# Minibinder variants against a bacterial aldehyde-activating protein

The binder covers a surface of the bacterial aldehyde-activating protein made of strands, loops and a short helical segment, where hydrophobic side chains lie among arginines and other polar groups. All structures and binding outcomes here are computed predictions, and none has been measured.

Target sequence: MQRTASCGCRRLRLTLSGEPRRVYLCACSECRRATGSVFAHRAIFPESAIVATRGESSVWRRRSDAGRWIEQVFCPGCGGLVFMRAQAMPGAISVSVGSFADPGFPPPAAIHNQSHQPDWYCLADNVAKN

Starting binder sequence: GKEIDRILNEVLPLVTKEDAEKLVKAVKAAEKNGKGIEEVRKAFNEVIEDVKKRYPDDNDDRKIVIIFLLDVMDRIVALLQ

A model of the two together, with the target as the first chain:
């Protein structure tokens, strides 16, 4: 099975084969700023799952407090953040689930930094809180 | 074997020496005697709790390290089955 994640203008496209290894949410401030939402919603894939990358991208490389690099990859035209890489996740990419525009995408296993989750929504009981 | 060692080595630099030894011990025991998958899960979960204590809330290192520890645990458990 192949899935394509894209930015809003559809120019930046990432096509992946297979199922995600892990789907997650994160409510930390950096994830909220990166996505413009109350959490990031991302999926881990091995880099070997990449079938194709199309279109121009821009990369913002930043460092965590521990000094590890993090790269956010987005469309220079429309700003859509499609995926990220991190020094702490070698050989893996973390893809914005919303970029698949697929309401049937596998659900998240966990929310990270859940103490920053606003109290006006709740998650299913089987979503772990980390 | 060699694949489990490679995968496990991906997370060892991200944790303390004590936590790294805990993961290695649990994984090696499970490889040797063909049981102890639950002890592998337990060891990873204990290390994840230590990561939560080491990093404050609202922290990129906390979330990324925990996410990758869980990813590595799943991959190792799949190979042990």
């Amino acid at each position: 099975m192949q899935r394509t994640a894209s930015c809003g203008c559809r120019r930046l496209r990432l096509t992946l084969s297979g199922e995600p290894r892990r789907v997650y949410l994160c409510a930390c401030s950096e994830c909220r700023r990166a996505t413009g939402s109350v959490f990031a919603h991302r999926a881990i894939f091995p880099e070997s799952a990449i079938v194709a990358t199309r279109g121009e991208s821009s990369v913002w490389r930043r460092r965590s407090d521990a000094g590890r690099w993090i790269e956010q990859v987005f469309c220079p035209g429309c700003g859509g953040l499609v995926f990220m890489r991190a020094q702490a996740m070698p050989g893996a990419i973390s893809v914005s689930v919303g970029s698949f525009a697929d309401p049937g995408f596998p659900p998240p296993a966990a929310i990270h930094n859940q103490s920053h989750q606003p109290d006006w929504y709740c998650l299913a009981d089987n979503v772990a809180k980390n | 074997g060699k694949e489990i060692d490679r995968i496990l080595n991906e997370v060892l630099p991200l944790v303390t020496k004590e936590d790294a030894e805990k993961l290695v011990k649990a994984v090696k025991a499970a490889e040797k005697n063909g049981k102890g998958i639950e002890e592998v899960r337990k060891a990873f979960n204990e290390v994840i709790e230590d990561v939560k204590k080491r990093y404050p809330d609202d922290n990129d290192d906390r979330k990324i390290v925990i996410i990758f520890l869980l990813d590595v645990m799943d991959r190792i458990v799949a190979l042990l089955q």

The 81-residue binder meets this surface mainly through helix 4 and the loop before it, with further contacts from helices 1 and 3. Each variant makes one substitution in the current lead, initially the starting design, and is compared with that lead.

Variant 1. The Ile67Val change seems to do nothing to predicted binding. In helix 4, valine rests against target Tyr24, Ile44 and His112 just as isoleucine does, so the smaller side chain appears sufficient to reach this patch. The current lead stays.

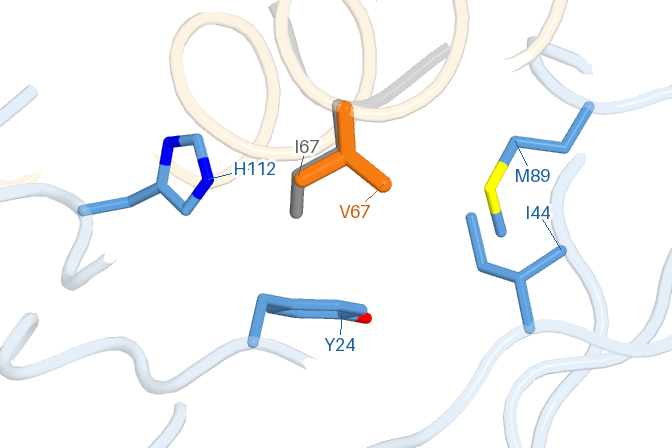
Ile67Val, with the old side chain in gray, the new one in orange, and target Tyr24, Ile44, Met89 and His112 in blue. Dashes in these pictures mark polar contacts in a single prediction; only those that persist from model to model count as bonds in the text.

Variant 2. Our model estimates that Glu10Val diminishes binding. This helix 1 position touches target Pro90 with either side chain, so the contacts do not explain the loss. Valine's lower preference for helices may contribute. Glu10 is kept.

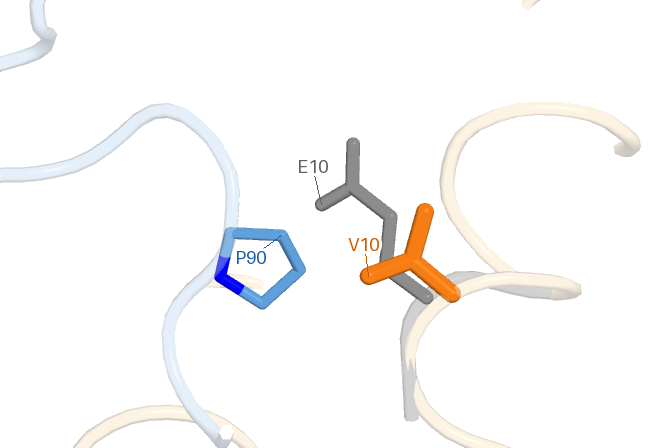
Glu10Val beside target Pro90.

Variant 3. Given Arg75Glu, the model expects weaker binding. The helix 4 arginine lies against target Arg21 despite their shared positive charge. Glutamate could in principle form a salt bridge there, but it makes no lasting target contact. Arginine's reach may matter more than matching charges, and it stays.

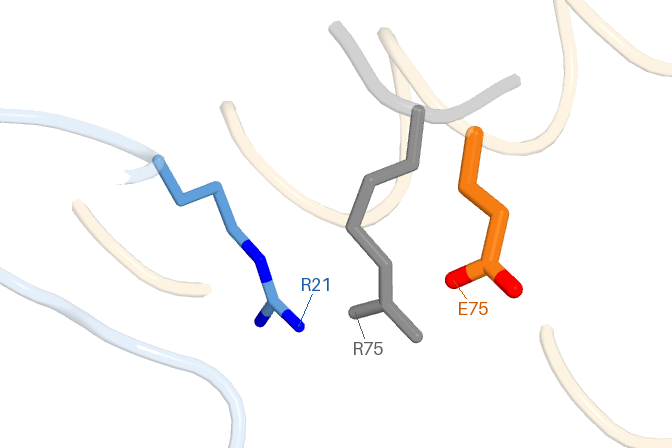
Arg75Glu beside target Arg21.

Variant 4. Introducing Ile67Leu is predicted to lower binding. Leucine keeps the contacts with target Tyr24, Ile44 and His112 and adds Met89, while binder Glu10 loses target Pro90 and binder Lys63 loses target Cys28. Moving the side chain's branch away from the backbone may alter how the helix sits. Leucine is not adopted.

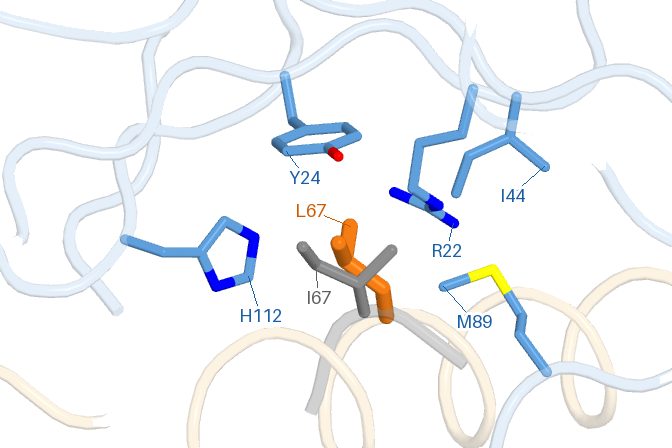
Ile67Leu among target Tyr24, Ile44, Met89 and His112.

Variant 5. Our calculations indicate that Asp60Lys is neutral toward complex formation. At the start of helix 4, aspartate forms a salt bridge with target Arg62 and touches target Ile70 and the like-charged Glu30. Lysine instead lies against target Glu30 and Ser64, and its backbone hydrogen-bonds to target Asp65. Relief of repulsion may offset the lost salt bridge. The current lead is unchanged.

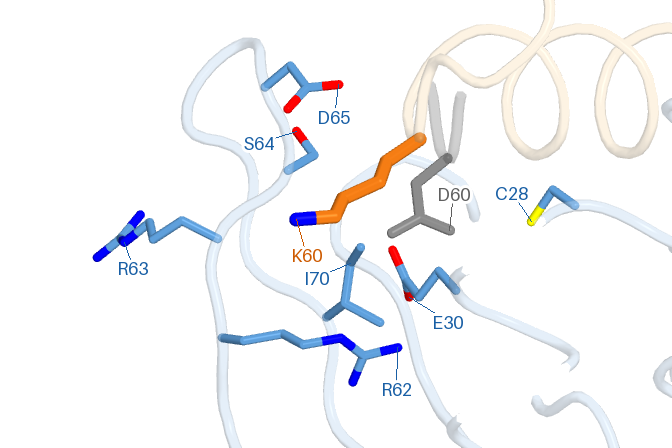
Asp60Lys with target Glu30, Arg62, Ser64, Asp65 and Ile70.

Variant 6. The Asp60Ser change appears to make no difference to modelled binding. Serine gives up the aspartate's contacts, touches target Ser64 and hydrogen-bonds to target Asp65, while binder Lys63 pairs with target Glu30. This looks like another even exchange of polar interactions, and it is not carried forward.

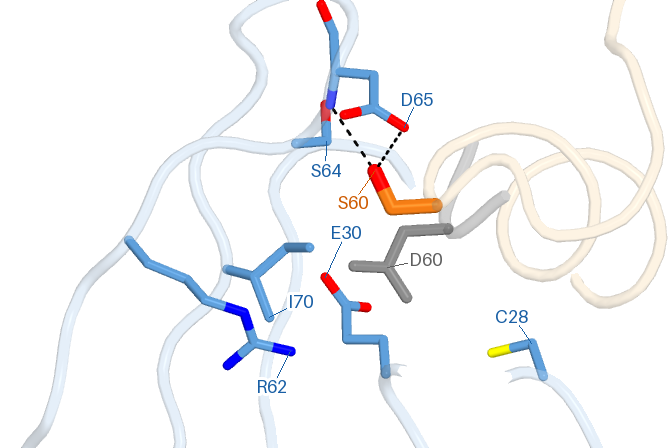
Asp60Ser with target Glu30, Arg62, Ser64 and Asp65.

Variant 7. Our model estimates that Asp60Phe boosts binding. The salt bridge with target Arg62 goes, as does the repulsion from target Glu30. The ring still touches target Glu30 and Ile70 and now reaches Cys31 and Met84. Since lysine and serine also remove the negative charge without benefit, nonpolar packing is the likelier source of the gain. This variant becomes the current lead.

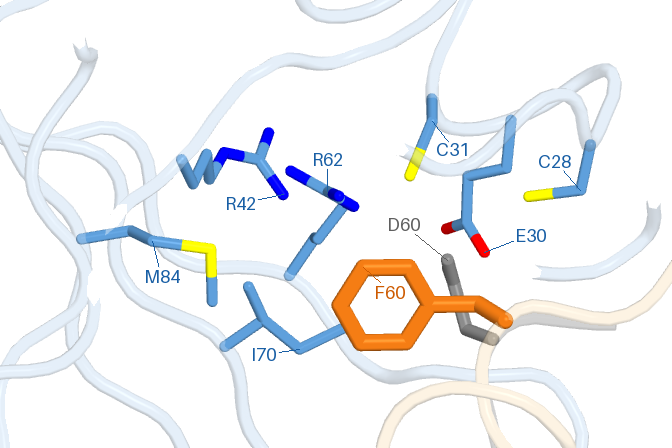
Asp60Phe among target Glu30, Cys31, Arg62, Ile70 and Met84.

Variant 8. Given Arg75Gly, the model expects greatly diminished binding. Glycine has no side chain to replace the contact with target Arg21, although binder Asp71 now rests against that residue. Glycine's flexibility may also destabilize helix 4, which could account for the size of the drop. Arg75 is retained.

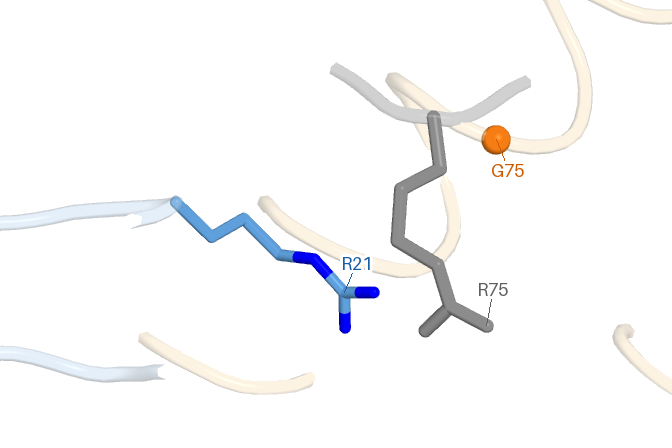
Arg75Gly beside target Arg21.

Variant 9. Introducing Ile67Val, now alongside binder Phe60, is predicted to raise binding. Valine again preserves the contacts with target Tyr24, Ile44 and His112, and binder Lys63 also comes against target Tyr24. The same substitution is neutral in variant 1, so Phe60 may seat the helix in a way that suits the smaller residue. Val67 joins the current lead.

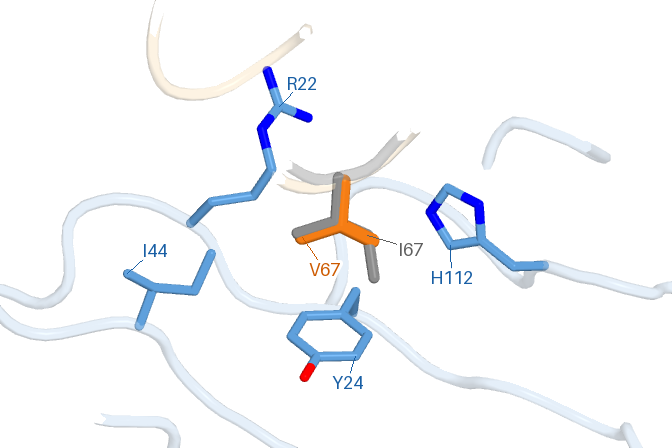
Ile67Val with target Arg22, Tyr24, Ile44 and His112.

Variant 10. Our calculations indicate that Tyr55Glu strongly disfavors complex formation. In the current lead, this loop tyrosine hydrogen-bonds to target Arg68. Glutamate holds no stable contact despite its complementary charge, and binder Asp61 loses its hydrogen bonds to the backbone of target Asp65 and Ala66. The tyrosine may help position this whole region, and it stays.

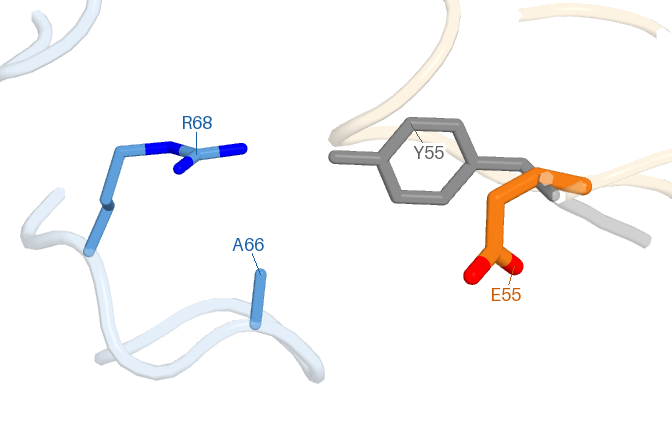
Tyr55Glu near target Ala66 and Arg68.

Variant 11. The Phe68Ala change seems to help predicted binding. The helix 4 phenylalanine lies on target Met89 and Pro90, whereas alanine only grazes target Ala88 and Met89. Binder Val67 and Asp71 now reach target Met89, which suggests that removing the ring lets its neighbors settle against that loop. Ala68 is carried forward.

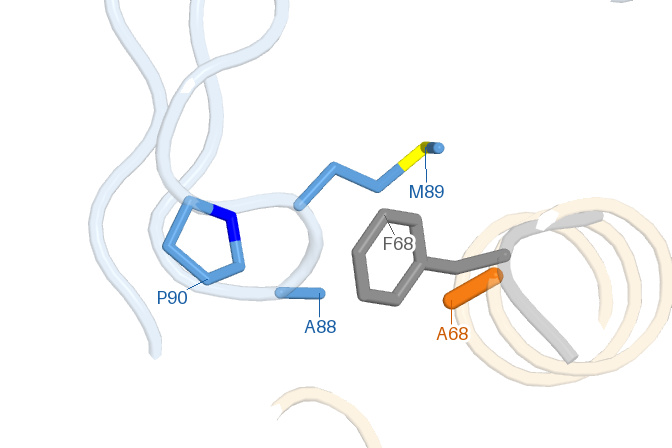
Phe68Ala beside target Ala88, Met89 and Pro90.

Variant 12. Our model estimates that Ala68Trp does not appreciably change binding. Tryptophan spreads over target Ile44, Ala88, Met89, Pro90 and Ala92, while binder Val67 and Asp71 lose target Met89. Its broad contact may repay what its neighbors give up, so size alone does not govern this position. The current lead keeps alanine.

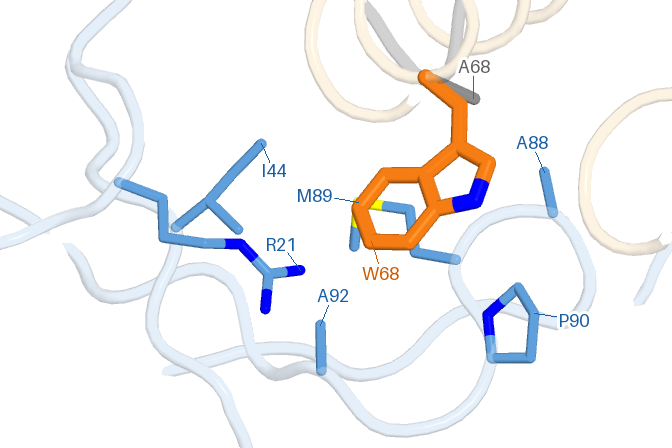
Ala68Trp among target Ile44, Ala88, Met89, Pro90 and Ala92.

Variant 13. Given Asp61Met, the model expects diminished binding. This helix 4 aspartate hydrogen-bonds to target Ser64 and the backbone of target Asp65 and Ala66, and forms a salt bridge with target Arg68. Methionine merely touches target Ser64. A nonpolar chain probably cannot replace a carboxylate in this polar site, and Asp61 remains.

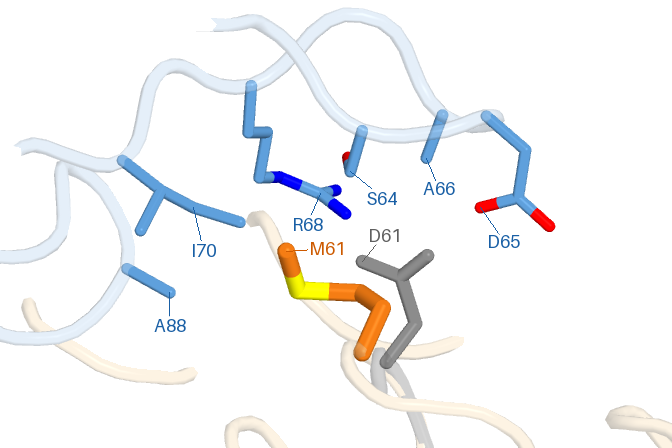
Asp61Met with target Ser64, Asp65, Ala66 and Arg68.

Variant 14. Introducing Asn59Ser is predicted to leave binding intact. Both residues hydrogen-bond to target Asn113 through the binder's loop backbone, which probably explains why the side chain matters little. The current lead keeps Asn59.

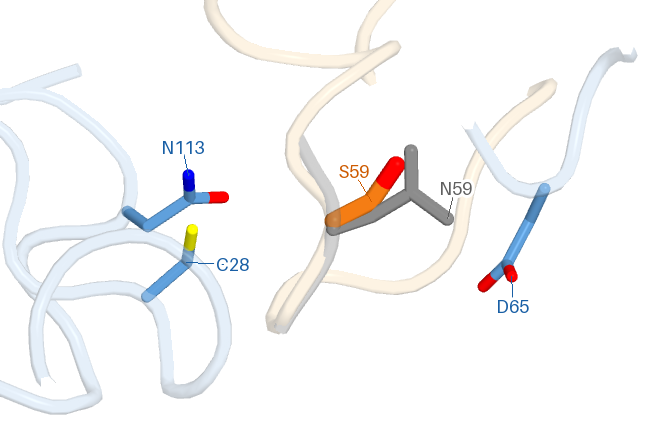
Asn59Ser near target Cys28, Asp65 and Asn113.

Variant 15. Our calculations indicate that Asp71Tyr is neutral toward complex formation. In helix 4, aspartate forms a salt bridge with target Arg21 and touches target Met89. Tyrosine lies against both and adds target Ile44 and Ala92, apparently trading charge pairing for packing. Binder Arg75 also loses its contact with target Arg21, so that contact alone may not explain variants 3 and 8. Asp71 stays.

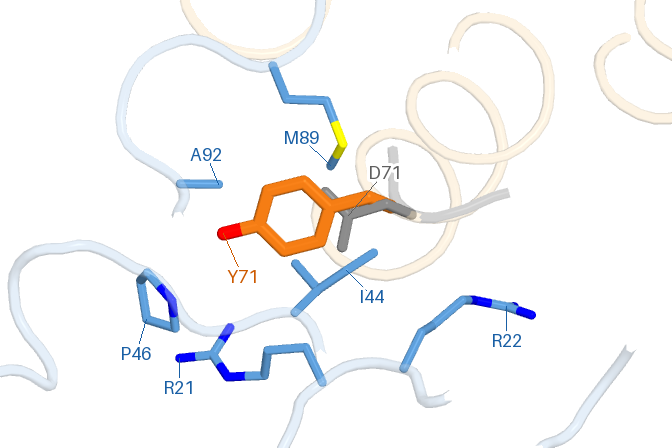
Asp71Tyr among target Arg21, Ile44, Met89 and Ala92.

Variant 16. The Lys63Gln change seems to have little effect on computed binding. At this helix 4 position, glutamine keeps lysine's contacts with target Tyr24, Cys26 and His112. It also removes a positive charge near target Arg42, so that repulsion is presumably minor. The substitution is not adopted.

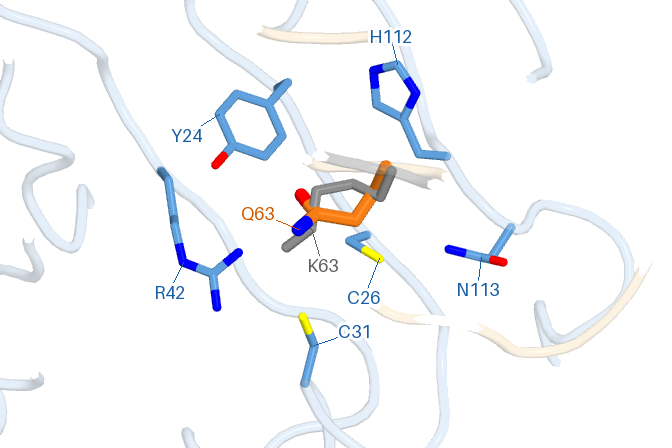
Lys63Gln with target Tyr24, Cys26, Arg42 and His112.

Variant 17. Our model estimates that Asp19Ser leaves binding about the same. Neither side chain at this helix 2 position makes a persistent contact with the target, which fits the lack of effect. Asp19 is kept.

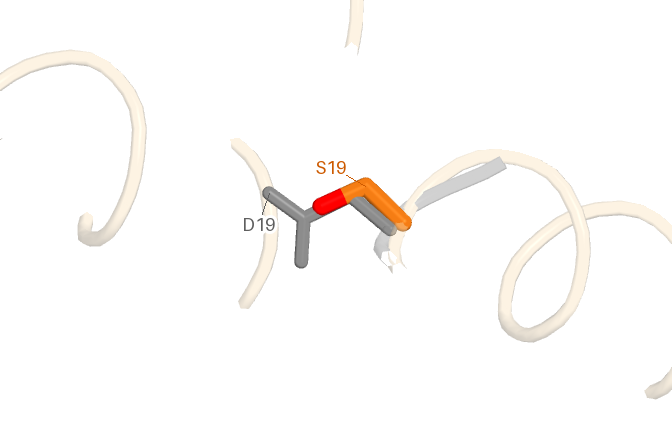
Asp19Ser, with no target residue close enough to be drawn.

Variant 18. Given Lys63Leu, the model expects essentially unaltered binding. Leucine covers the same target Tyr24, Cys26 and His112 without placing a charge near target Arg42. Together with glutamine, it suggests that this position contributes through packing more than charge. Lys63 stays.

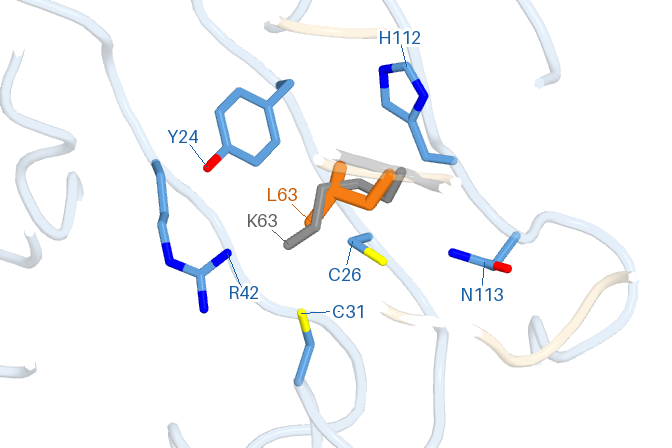
Lys63Leu with target Tyr24, Cys26, Arg42 and His112.

The best design overall is variant 11, which carries Asp60Phe, Ile67Val and Phe68Ala. It is predicted to bind far better than the starting design, and its interface is modelled with confidence.

Final binder sequence: GKEIDRILNEVLPLVTKEDAEKLVKAVKAAEKNGKGIEEVRKAFNEVIEDVKKRYPDDNFDRKIVIVALLDVMDRIVALLQ

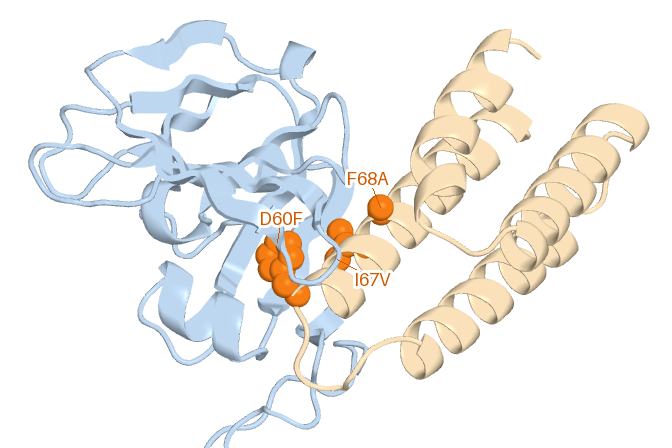
The whole final complex, with the target in pale blue, the binder in pale orange, and the side chains that differ from the start as orange spheres.

Against this target, the predictions favor a helix that combines nonpolar packing with polar anchors. They prefer phenylalanine at binder position 60, against target Cys31 and Ile70, and with it valine at 67, against target Tyr24, Ile44 and His112. At binder position 68, alanine is preferred to phenylalanine, and tryptophan does about as well as alanine. The favored anchors are binder Tyr55 and Asp61, both engaging target Arg68, and arginine is the best residue tried at binder position 75.

Binder positions 59, 63 and 71 tolerate the alternatives tried. The predictions disfavor valine at 10, glutamate at 55, methionine at 61, leucine at 67, and glutamate or glycine at 75. An acidic side chain placed near a target arginine is therefore not enough by itself to improve predicted binding.